# A minibinder against a histidine-rich surface of a YlxR family protein

A tyrosine flanked by two histidines, in a loop of a YlxR family protein from a Deltaproteobacteria bacterium, was the landmark of the site addressed by this 92-residue minibinder. All structures and changes in binding described here were computed, and none was observed experimentally.

Target sequence: MRRPNDKPQRTCIGCMGRDSKEHMMRIAANGDTLMLDEEGRMPGRGAYLHYHNRCITSFSHNKARELRSLKRKISPDERRKLAEMIHAWLASSAALE

Starting binder sequence: NAARLAALLESDDKKLQTQVMVKAILKSPSGRELLRAQGDKEIEEALDAEGIEKKLKELFAKDFDRLSNRFMAVLFKDKDFRRDVAEVVKNQ

Predicted complex (target, then binder):
């Protein structure tokens, strides 16, 4: 199977910079719930966020009530819960020995 | 352990994070292979350098956000690297 030379680019919802999808986490909706798409297999639109803390923090503290890449509203509480879930996921993954 | 890794990732202590990340890269052949696969020329040159540790520390100092993101991307996707990182954190 031949790999394309171009890697898909997306805008990070933390820093608003463009980067390859492979450098970022994917967030997708399951109905009304925003979830971390660990496998990249959830259908529908995705929002992308860099892994490093500066971008997670910027996303968590952003005051915008829309998440435009997913064409949906997002509350400050939902932003905080997503940021907490991401950090918890990374911490729990490191404990899987 | 997991609690120590979470605290490190949330701390903004770039010097400590750099020390841990560099140690983990040096310890983990799978981590180095996956970092190379990302296609970042500066990382590839550092991994091939005679003084790998020094070169990696210089890259982290130059562009911490980019290097830490590359590290975290591999950590997020590779169980073997997560295990190696956890061991480095445990021994700190």
């Amino acid at each position: 199977m031949r790999r394309p030379n171009d890697k898909p680019q997306r805008t990070c919802i933390g820093c608003m910079g463009r980067d390859s999808k492979e450098h970022m986490m994917r967030i997708a909706a399951n109905g009304d719930t925003l979830m971390l798409d660990e496998e990249g297999r959830m259908p529908g639109r995705g929002a992308y966020l860099h892994y490093h803390n500066r971008c997670i923090t910027s996303f968590s503290h952003n005051k915008a009530r829309e998440l435009r890449s997913l064409k949906r509203k997002i509350s400050p509480d939902e932003r905080r819960k997503l940021a907490e879930m991401i950090h918890a996921w990374l911490a729990s993954s490191a404990a899987l020995e | 352990n997991a609690a120590r890794l979470a605290a490190l990732l949330e701390s903004d202590d770039k010097k400590l994070q750099t020390q841990v990340m560099v140690k983990a890269i040096l310890k983990s052949p799978s981590g180095r292979e996956l970092l190379r696969a990302q296609g970042d020329k500066e990382i590839e040159e550092a991994l091939d350098a005679e003084g790998i540790e020094k070169k990696l520390k210089e890259l982290f100092a130059k562009d911490f956000d980019r290097l830490s993101n590359r590290f975290m991307a591999v950590l997020f996707k590779d169980k073997d690297f997560r295990r190696d990182v956890a061991e480095v954190v445990k021994n700190q």

In the starting model, binder helix 6 lay against the loop. Its Met72, Ala73 and Phe76 surrounded target Tyr51, its Asn69 hydrogen-bonded to the target backbone, and its Asp65 paired with target Arg54. Binder helices 1 and 7 met the target's C-terminal helix. Each round introduced mutations into the best design so far, termed the parent, and was judged against it.

## Helix 6 and its flanking helices

In round 1, Asp65→Ser/Arg82→Asp reduced predicted binding. The mutations removed the binder carboxylate paired with target Arg54 and the arginine that hydrogen-bonded to the backbone of target Ser93. Either loss could have mattered, but the variant could not be placed reliably on the target.

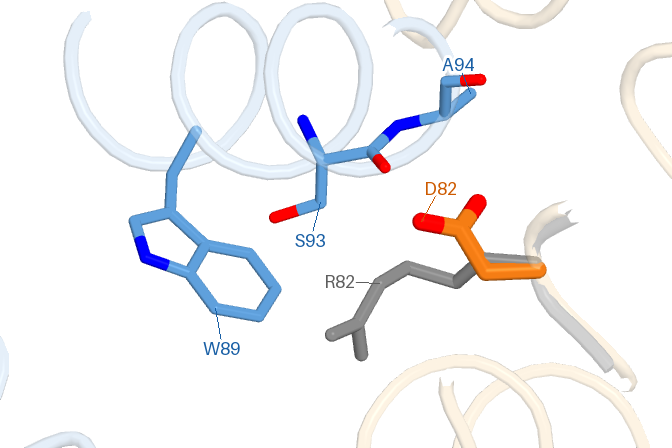
Arg82→Asp laid onto the parent's pose near target Trp89, Ser93 and Ala94, with the old side chain gray, the new one orange and target residues blue. Each close-up shows one of several predicted models, with close polar atoms joined by dashes; the description keeps to bonds found in a majority of the models.

Ser68→His/Ala73→Ile/Arg82→Glu ranked lower in round 2. In the parent, Ser68 grazed target His52 and Ala73 rested against target Tyr51. Both were enlarged while the charge at binder position 82 was reversed, and without a dependable pose these effects could not be separated.

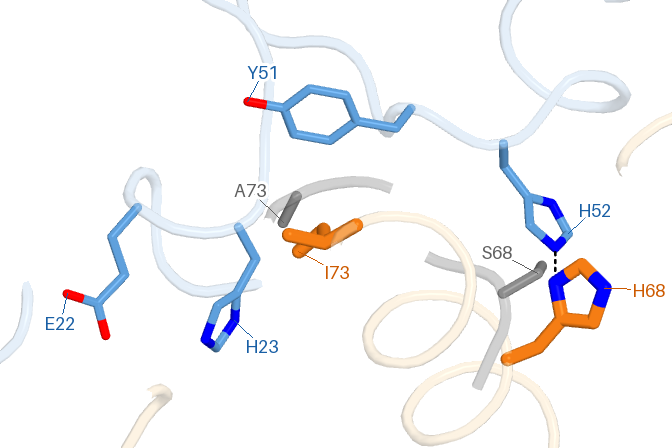
Ala73→Ile and Ser68→His with target Glu22, His23, Tyr51 and His52.

The round 3 variant, Arg70→Ser/Phe76→Trp/Arg83→Lys, was predicted to bind more weakly. Binder Arg70 had hydrogen-bonded to target His23, Phe76 had sat among target Met25, Tyr51, Trp89 and Leu90, and binder Arg83 had no regular partner. Serine may have been too short or the indole too large, although the new pose was uncertain.

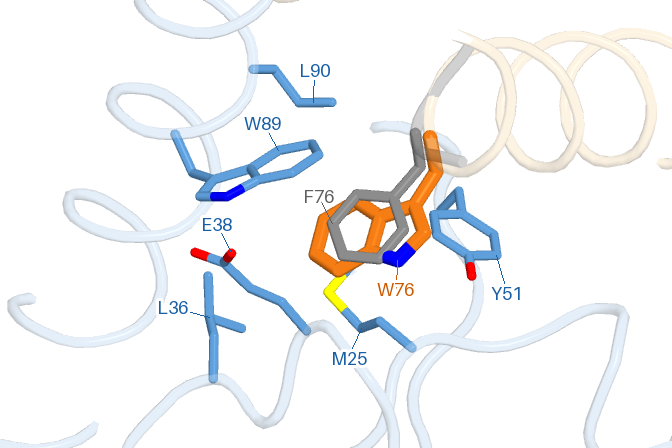
Phe76→Trp among target Met25, Tyr51, Trp89 and Leu90.

Round 4 tested Leu9→Ser/Ala73→Phe, which was computed to be unfavorable. Binder Leu9 had only brushed target Asn53 and Leu90, whereas the alanine lay directly against target Tyr51. A phenyl ring may have crowded that spot, but no trustworthy complex emerged to confirm it.

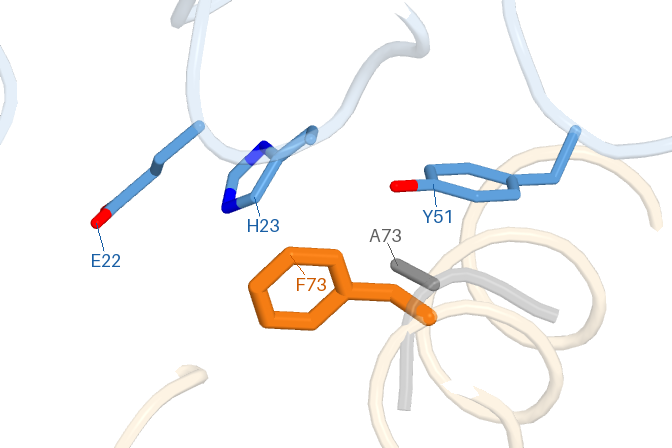
Ala73→Phe beside target Glu22, His23 and Tyr51.

Leu9→Met/Asp65→Tyr/Asn69→His gave a predicted loss in round 5. The amide of binder Asn69 had bonded to the backbone of target His23, Tyr51 and His52, a geometry that a ring would probably struggle to copy. Tyrosine also removed the charge facing target Arg54. The variant's own contacts were unresolved, and the starting design remained the parent.

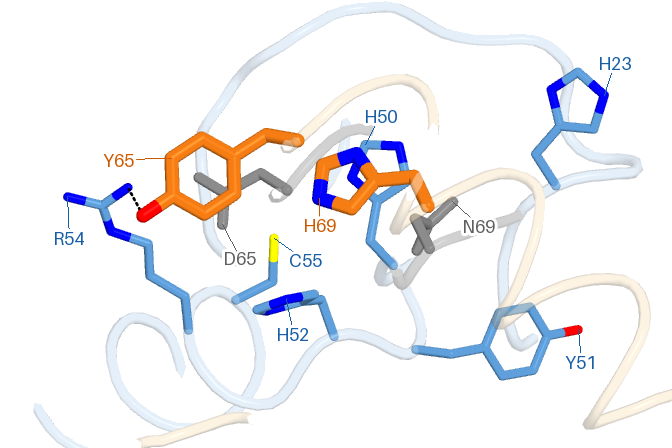
Asn69→His and Asp65→Tyr with target His23, His50, Tyr51, His52 and Arg54.

In round 6, Glu10→Arg/Leu75→Tyr improved predicted binding and was carried forward. In binder helix 1, the glutamate had hardly reached the target. Arginine made a backbone hydrogen bond with target Asn53, formed a salt bridge with Glu84, and both hydrogen-bonded to and leaned on His87.

In helix 6, where leucine had made no lasting contact, Tyr75 bonded to the backbone of target Leu90 and packed against that residue and Ala94. Both longer side chains plausibly contributed, despite the loss of the hydrogen bond between binder Arg70 and target His23.

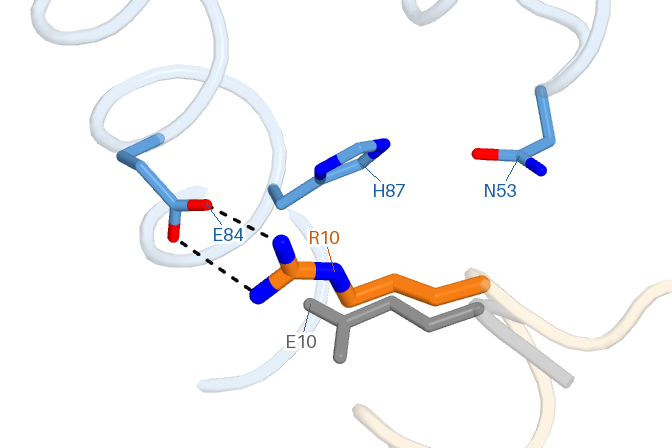
Glu10→Arg with target Asn53, Glu84 and His87.

## Along the target loop, from His50 to Arg54

Arg70→Gln/Ala73→Ser/Phe76→Tyr ranked lower than the new parent in round 7. The glutamine stayed against target His23, and the serine touched both His23 and Tyr51. The tyrosine, however, gave up target Met25, Leu36 and Glu38 while picking up Leu90, and binder Asp65 and Asn69 lost some packing on the loop. The added hydroxyls may have altered the seating of helix 6.

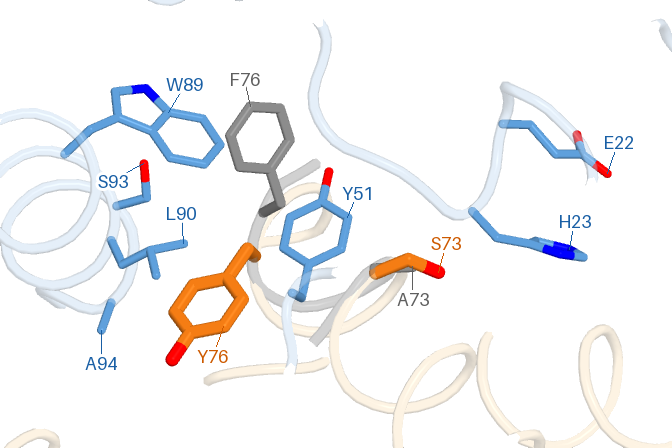
Phe76→Tyr and Ala73→Ser with target His23, Tyr51, Trp89 and Leu90.

Round 8 combined Ala2→Val/Gln38→Trp/Asn69→Lys and produced a large predicted loss. Binder Ala2 and Gln38 had made little or no contact, while Asn69 was closely fitted to the target loop. Lysine cannot both donate and accept hydrogen bonds as an amide does, which made it the likeliest cause, though it was not tested alone and no reliable pose was obtained.

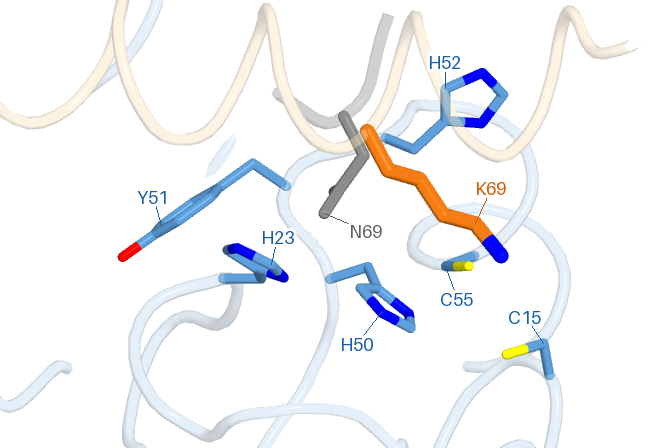
Asn69→Lys with target His23, His50, Tyr51 and His52.

With Lys14→Glu/Lys90→Leu, the round 9 design was predicted to bind more tightly and became the parent. Lys14, in binder helix 2, had held a positive charge near target Arg54, and glutamate turned that repulsion into a salt bridge. Binder position 90 had no stable contact before or after, so the charge reversal was the more plausible explanation.

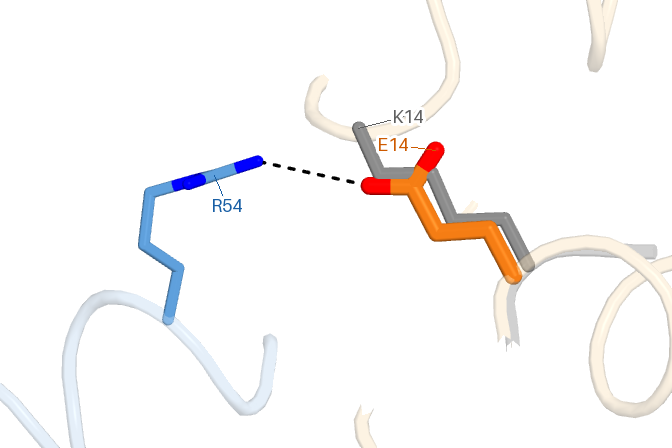
Lys14→Glu opposite target Arg54.

## The target's C-terminal helix and the surroundings of Tyr51

Predicted binding was sharply reduced by Arg10→Met/Arg70→Lys in round 10. Methionine kept the backbone hydrogen bond with target Asn53 and packed against Asn53, His87 and Leu90, but lost the hydrogen bond to His87. The lysine scarcely reached target His23, on which arginine had rested. The cost may have come from lost polarity at the first site, lost packing at the second, or both.

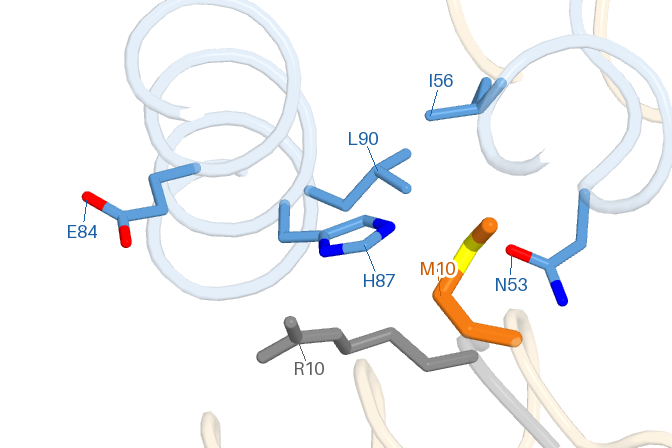
Arg10→Met with target Asn53, Glu84, His87 and Leu90.

In round 11, Tyr75→Ile/Lys77→Trp was computed to be strongly unfavorable. Isoleucine, shorter and without a hydroxyl, lost the hydrogen bond to the backbone of target Leu90 and most of the packing there. Tryptophan only skimmed target Glu38 and Tyr51, replacing similarly faint lysine contacts. This suggested that binder Tyr75 was an important anchor.

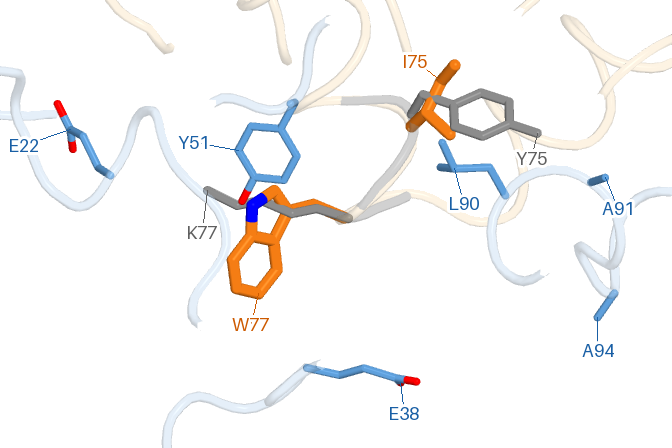
Tyr75→Ile and Lys77→Trp with target Glu38, Tyr51, Leu90 and Ala94.

Asp63→Asn/Leu67→Val/Phe76→Arg ranked far lower in round 12. The arginine hydrogen-bonded to target Tyr51 and the backbone of Glu38, but surrendered the phenyl ring's packing on Met25, Leu36 and Glu38. Binder Tyr75 also stopped packing on target Leu90. Binder positions 63 and 67 did not engage the target, although a β-branched valine could have unsettled helix 6.

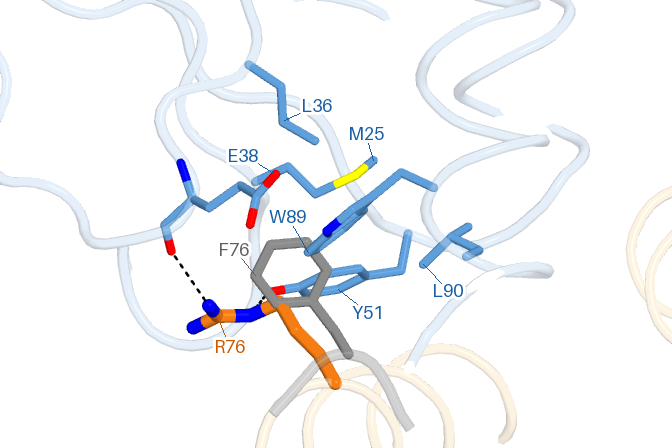
Phe76→Arg among target Met25, Leu36, Glu38, Tyr51 and Trp89.

Round 13 introduced Ser68→Asp/Ala73→Asp, and the variant was predicted to bind much more weakly. The original residues had faced target His52 and Tyr51, respectively. Carboxylates are costly to shield from water against such rings, which offered a possible reason in the absence of a credible pose.

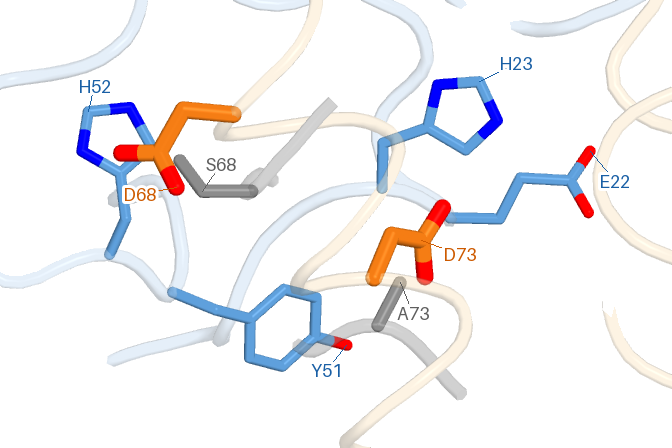
Ala73→Asp and Ser68→Asp with target Glu22, His23, Tyr51 and His52.

Lys54→Glu/Ser68→Met/Phe76→Arg gave a large predicted gain in round 14, and all three mutations entered the parent. Methionine packed on target His52, which serine had only grazed. The arginine again bonded to target Tyr51 and the Glu38 backbone, while binder Glu54 found no steady partner.

Neighboring contacts also shifted. Binder Gln38 met target His23, binder Phe64 met target Arg54, and binder Asp65 hydrogen-bonded to target His52, whereas binder Asn69 lost its bonds to the His23 and Tyr51 backbone. Since Arg76 made the same contacts in round 12, the accompanying mutations presumably decided the difference. Met68 was the most direct candidate, though it was never isolated.

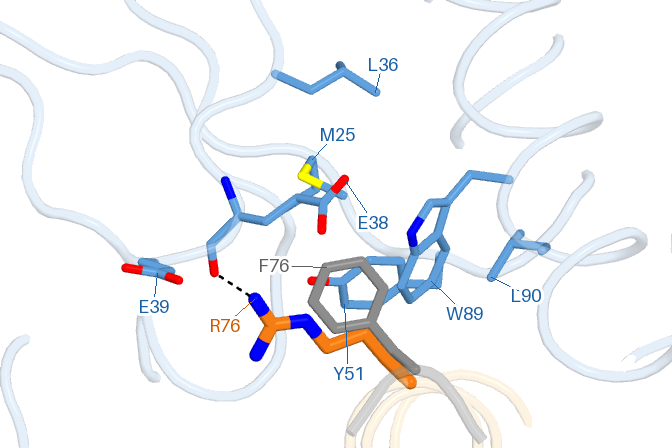
Phe76→Arg with target Met25, Glu38, Glu39, Tyr51 and Trp89.

## The rim at His23, Arg54 and His87

In round 15, Gln38→Arg/Ala86→Gly reduced predicted binding. Arginine lay against target His23 as glutamine had, but binder Phe64 parted from target Arg54. Glycine removed a marginal contact with target Ala94 and, being a poor helix former, may have loosened binder helix 7.

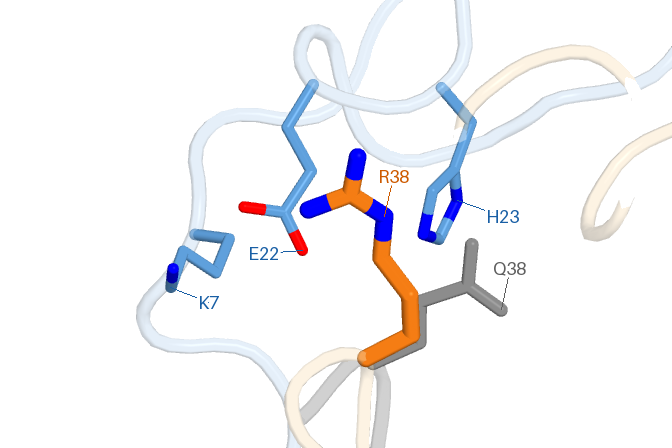
Gln38→Arg near target Lys7, Glu22 and His23.

The round 16 pair, Phe64→Tyr/Arg82→Lys, was computed to be unfavorable. Tyrosine retained the contact with target Arg54 and added His52, around which the contacts of binder Asp65 and Asn69 rearranged. Lysine lost the arginine's packing on target Ser93 and Ala94, suggesting that positive charge alone was insufficient there.

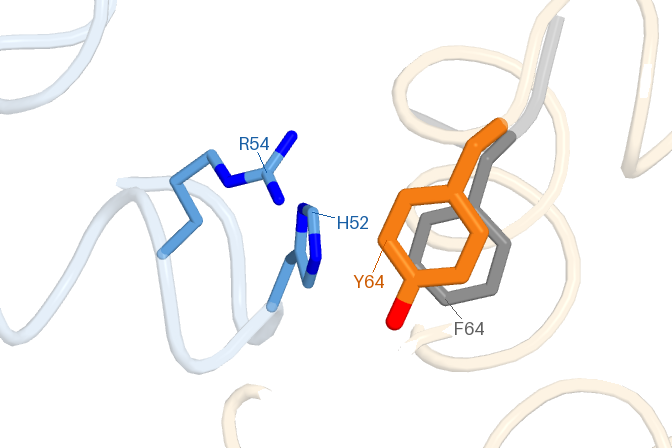
Phe64→Tyr beside target His52 and Arg54.

Arg10→Gln/Arg83→Lys left predicted binding essentially unchanged in round 17, and the parent was retained. Glutamine lost the salt bridge with target Glu84 but kept the backbone hydrogen bond with Asn53 and the packing on His87. The bridge may have been dispensable, or offset by the lysine's new contact with target Glu97.

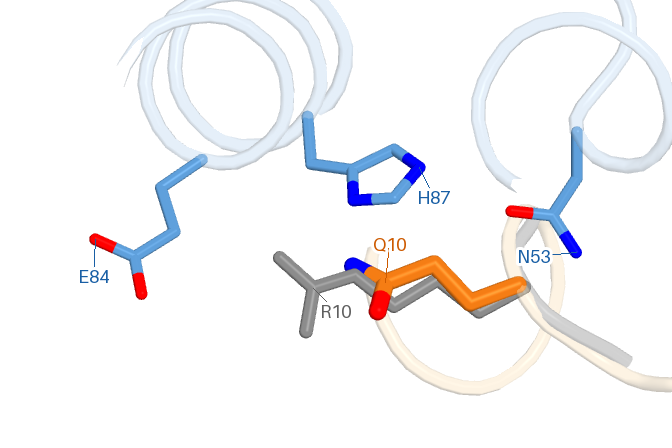
Arg10→Gln with target Asn53, Glu84 and His87.

Round 18 tested Leu35→Val/Gln38→Glu, which ranked lower. The glutamate gained a hydrogen bond to target His23 but brought a negative charge close to target Glu22, and binder Phe64 again left target Arg54. Repulsion probably outweighed the new bond, although the valine, which had no regular target contact, might have disturbed binder helix 3.

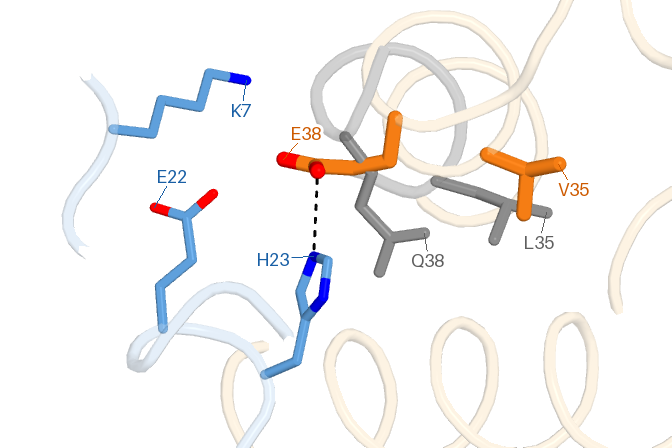
Gln38→Glu and Leu35→Val with target Lys7, Glu22 and His23.

## The interface as a whole

The best design was that of round 14, which ranked far higher than the start and had a confidently predicted interface. It carried Glu10→Arg/Lys14→Glu/Lys54→Glu/Ser68→Met/Leu75→Tyr/Phe76→Arg/Lys90→Leu.

Final binder sequence: NAARLAALLRSDDEKLQTQVMVKAILKSPSGRELLRAQGDKEIEEALDAEGIEEKLKELFAKDFDRLMNRFMAVYRKDKDFRRDVAEVVLNQ

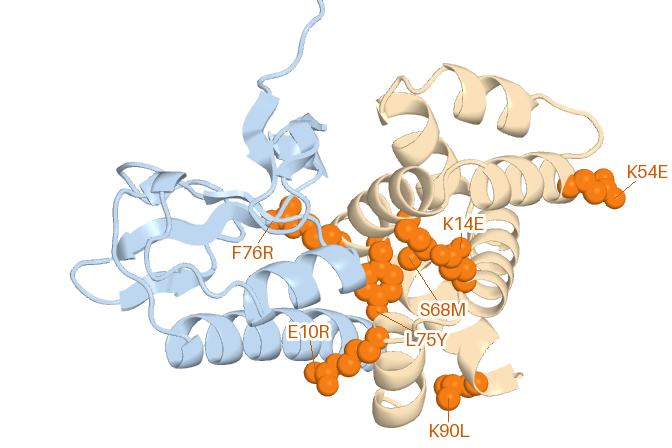
The final complex, with the target pale blue, the binder pale orange and side chains that differ from the start as orange spheres.

Because mutations always came in groups, preferences at single positions remained inferences. The predictions favored an interface carried by binder helix 6, with methionines at 68 and 72 covering target His52 and Tyr51, a small alanine at 73, and a tyrosine at 75 reaching the backbone of target Leu90. Binder position 76 accommodated phenylalanine or, depending on the accompanying mutations, arginine. Target Arg54 was best met by acidic residues at binder positions 14 and 65, with Phe64 alongside. Elsewhere on the binder, the predictions favored a long polar side chain at 10, neutral amides at 38 and 69, and arginines at 70 and 82.

The binder changes to avoid, as judged by predicted losses, were bulk or negative charge at 73, a charge of either sign at 38, tryptophan or tyrosine at 76, and replacement of Asn69, Tyr75 or the arginines at 70 and 82, even by lysine.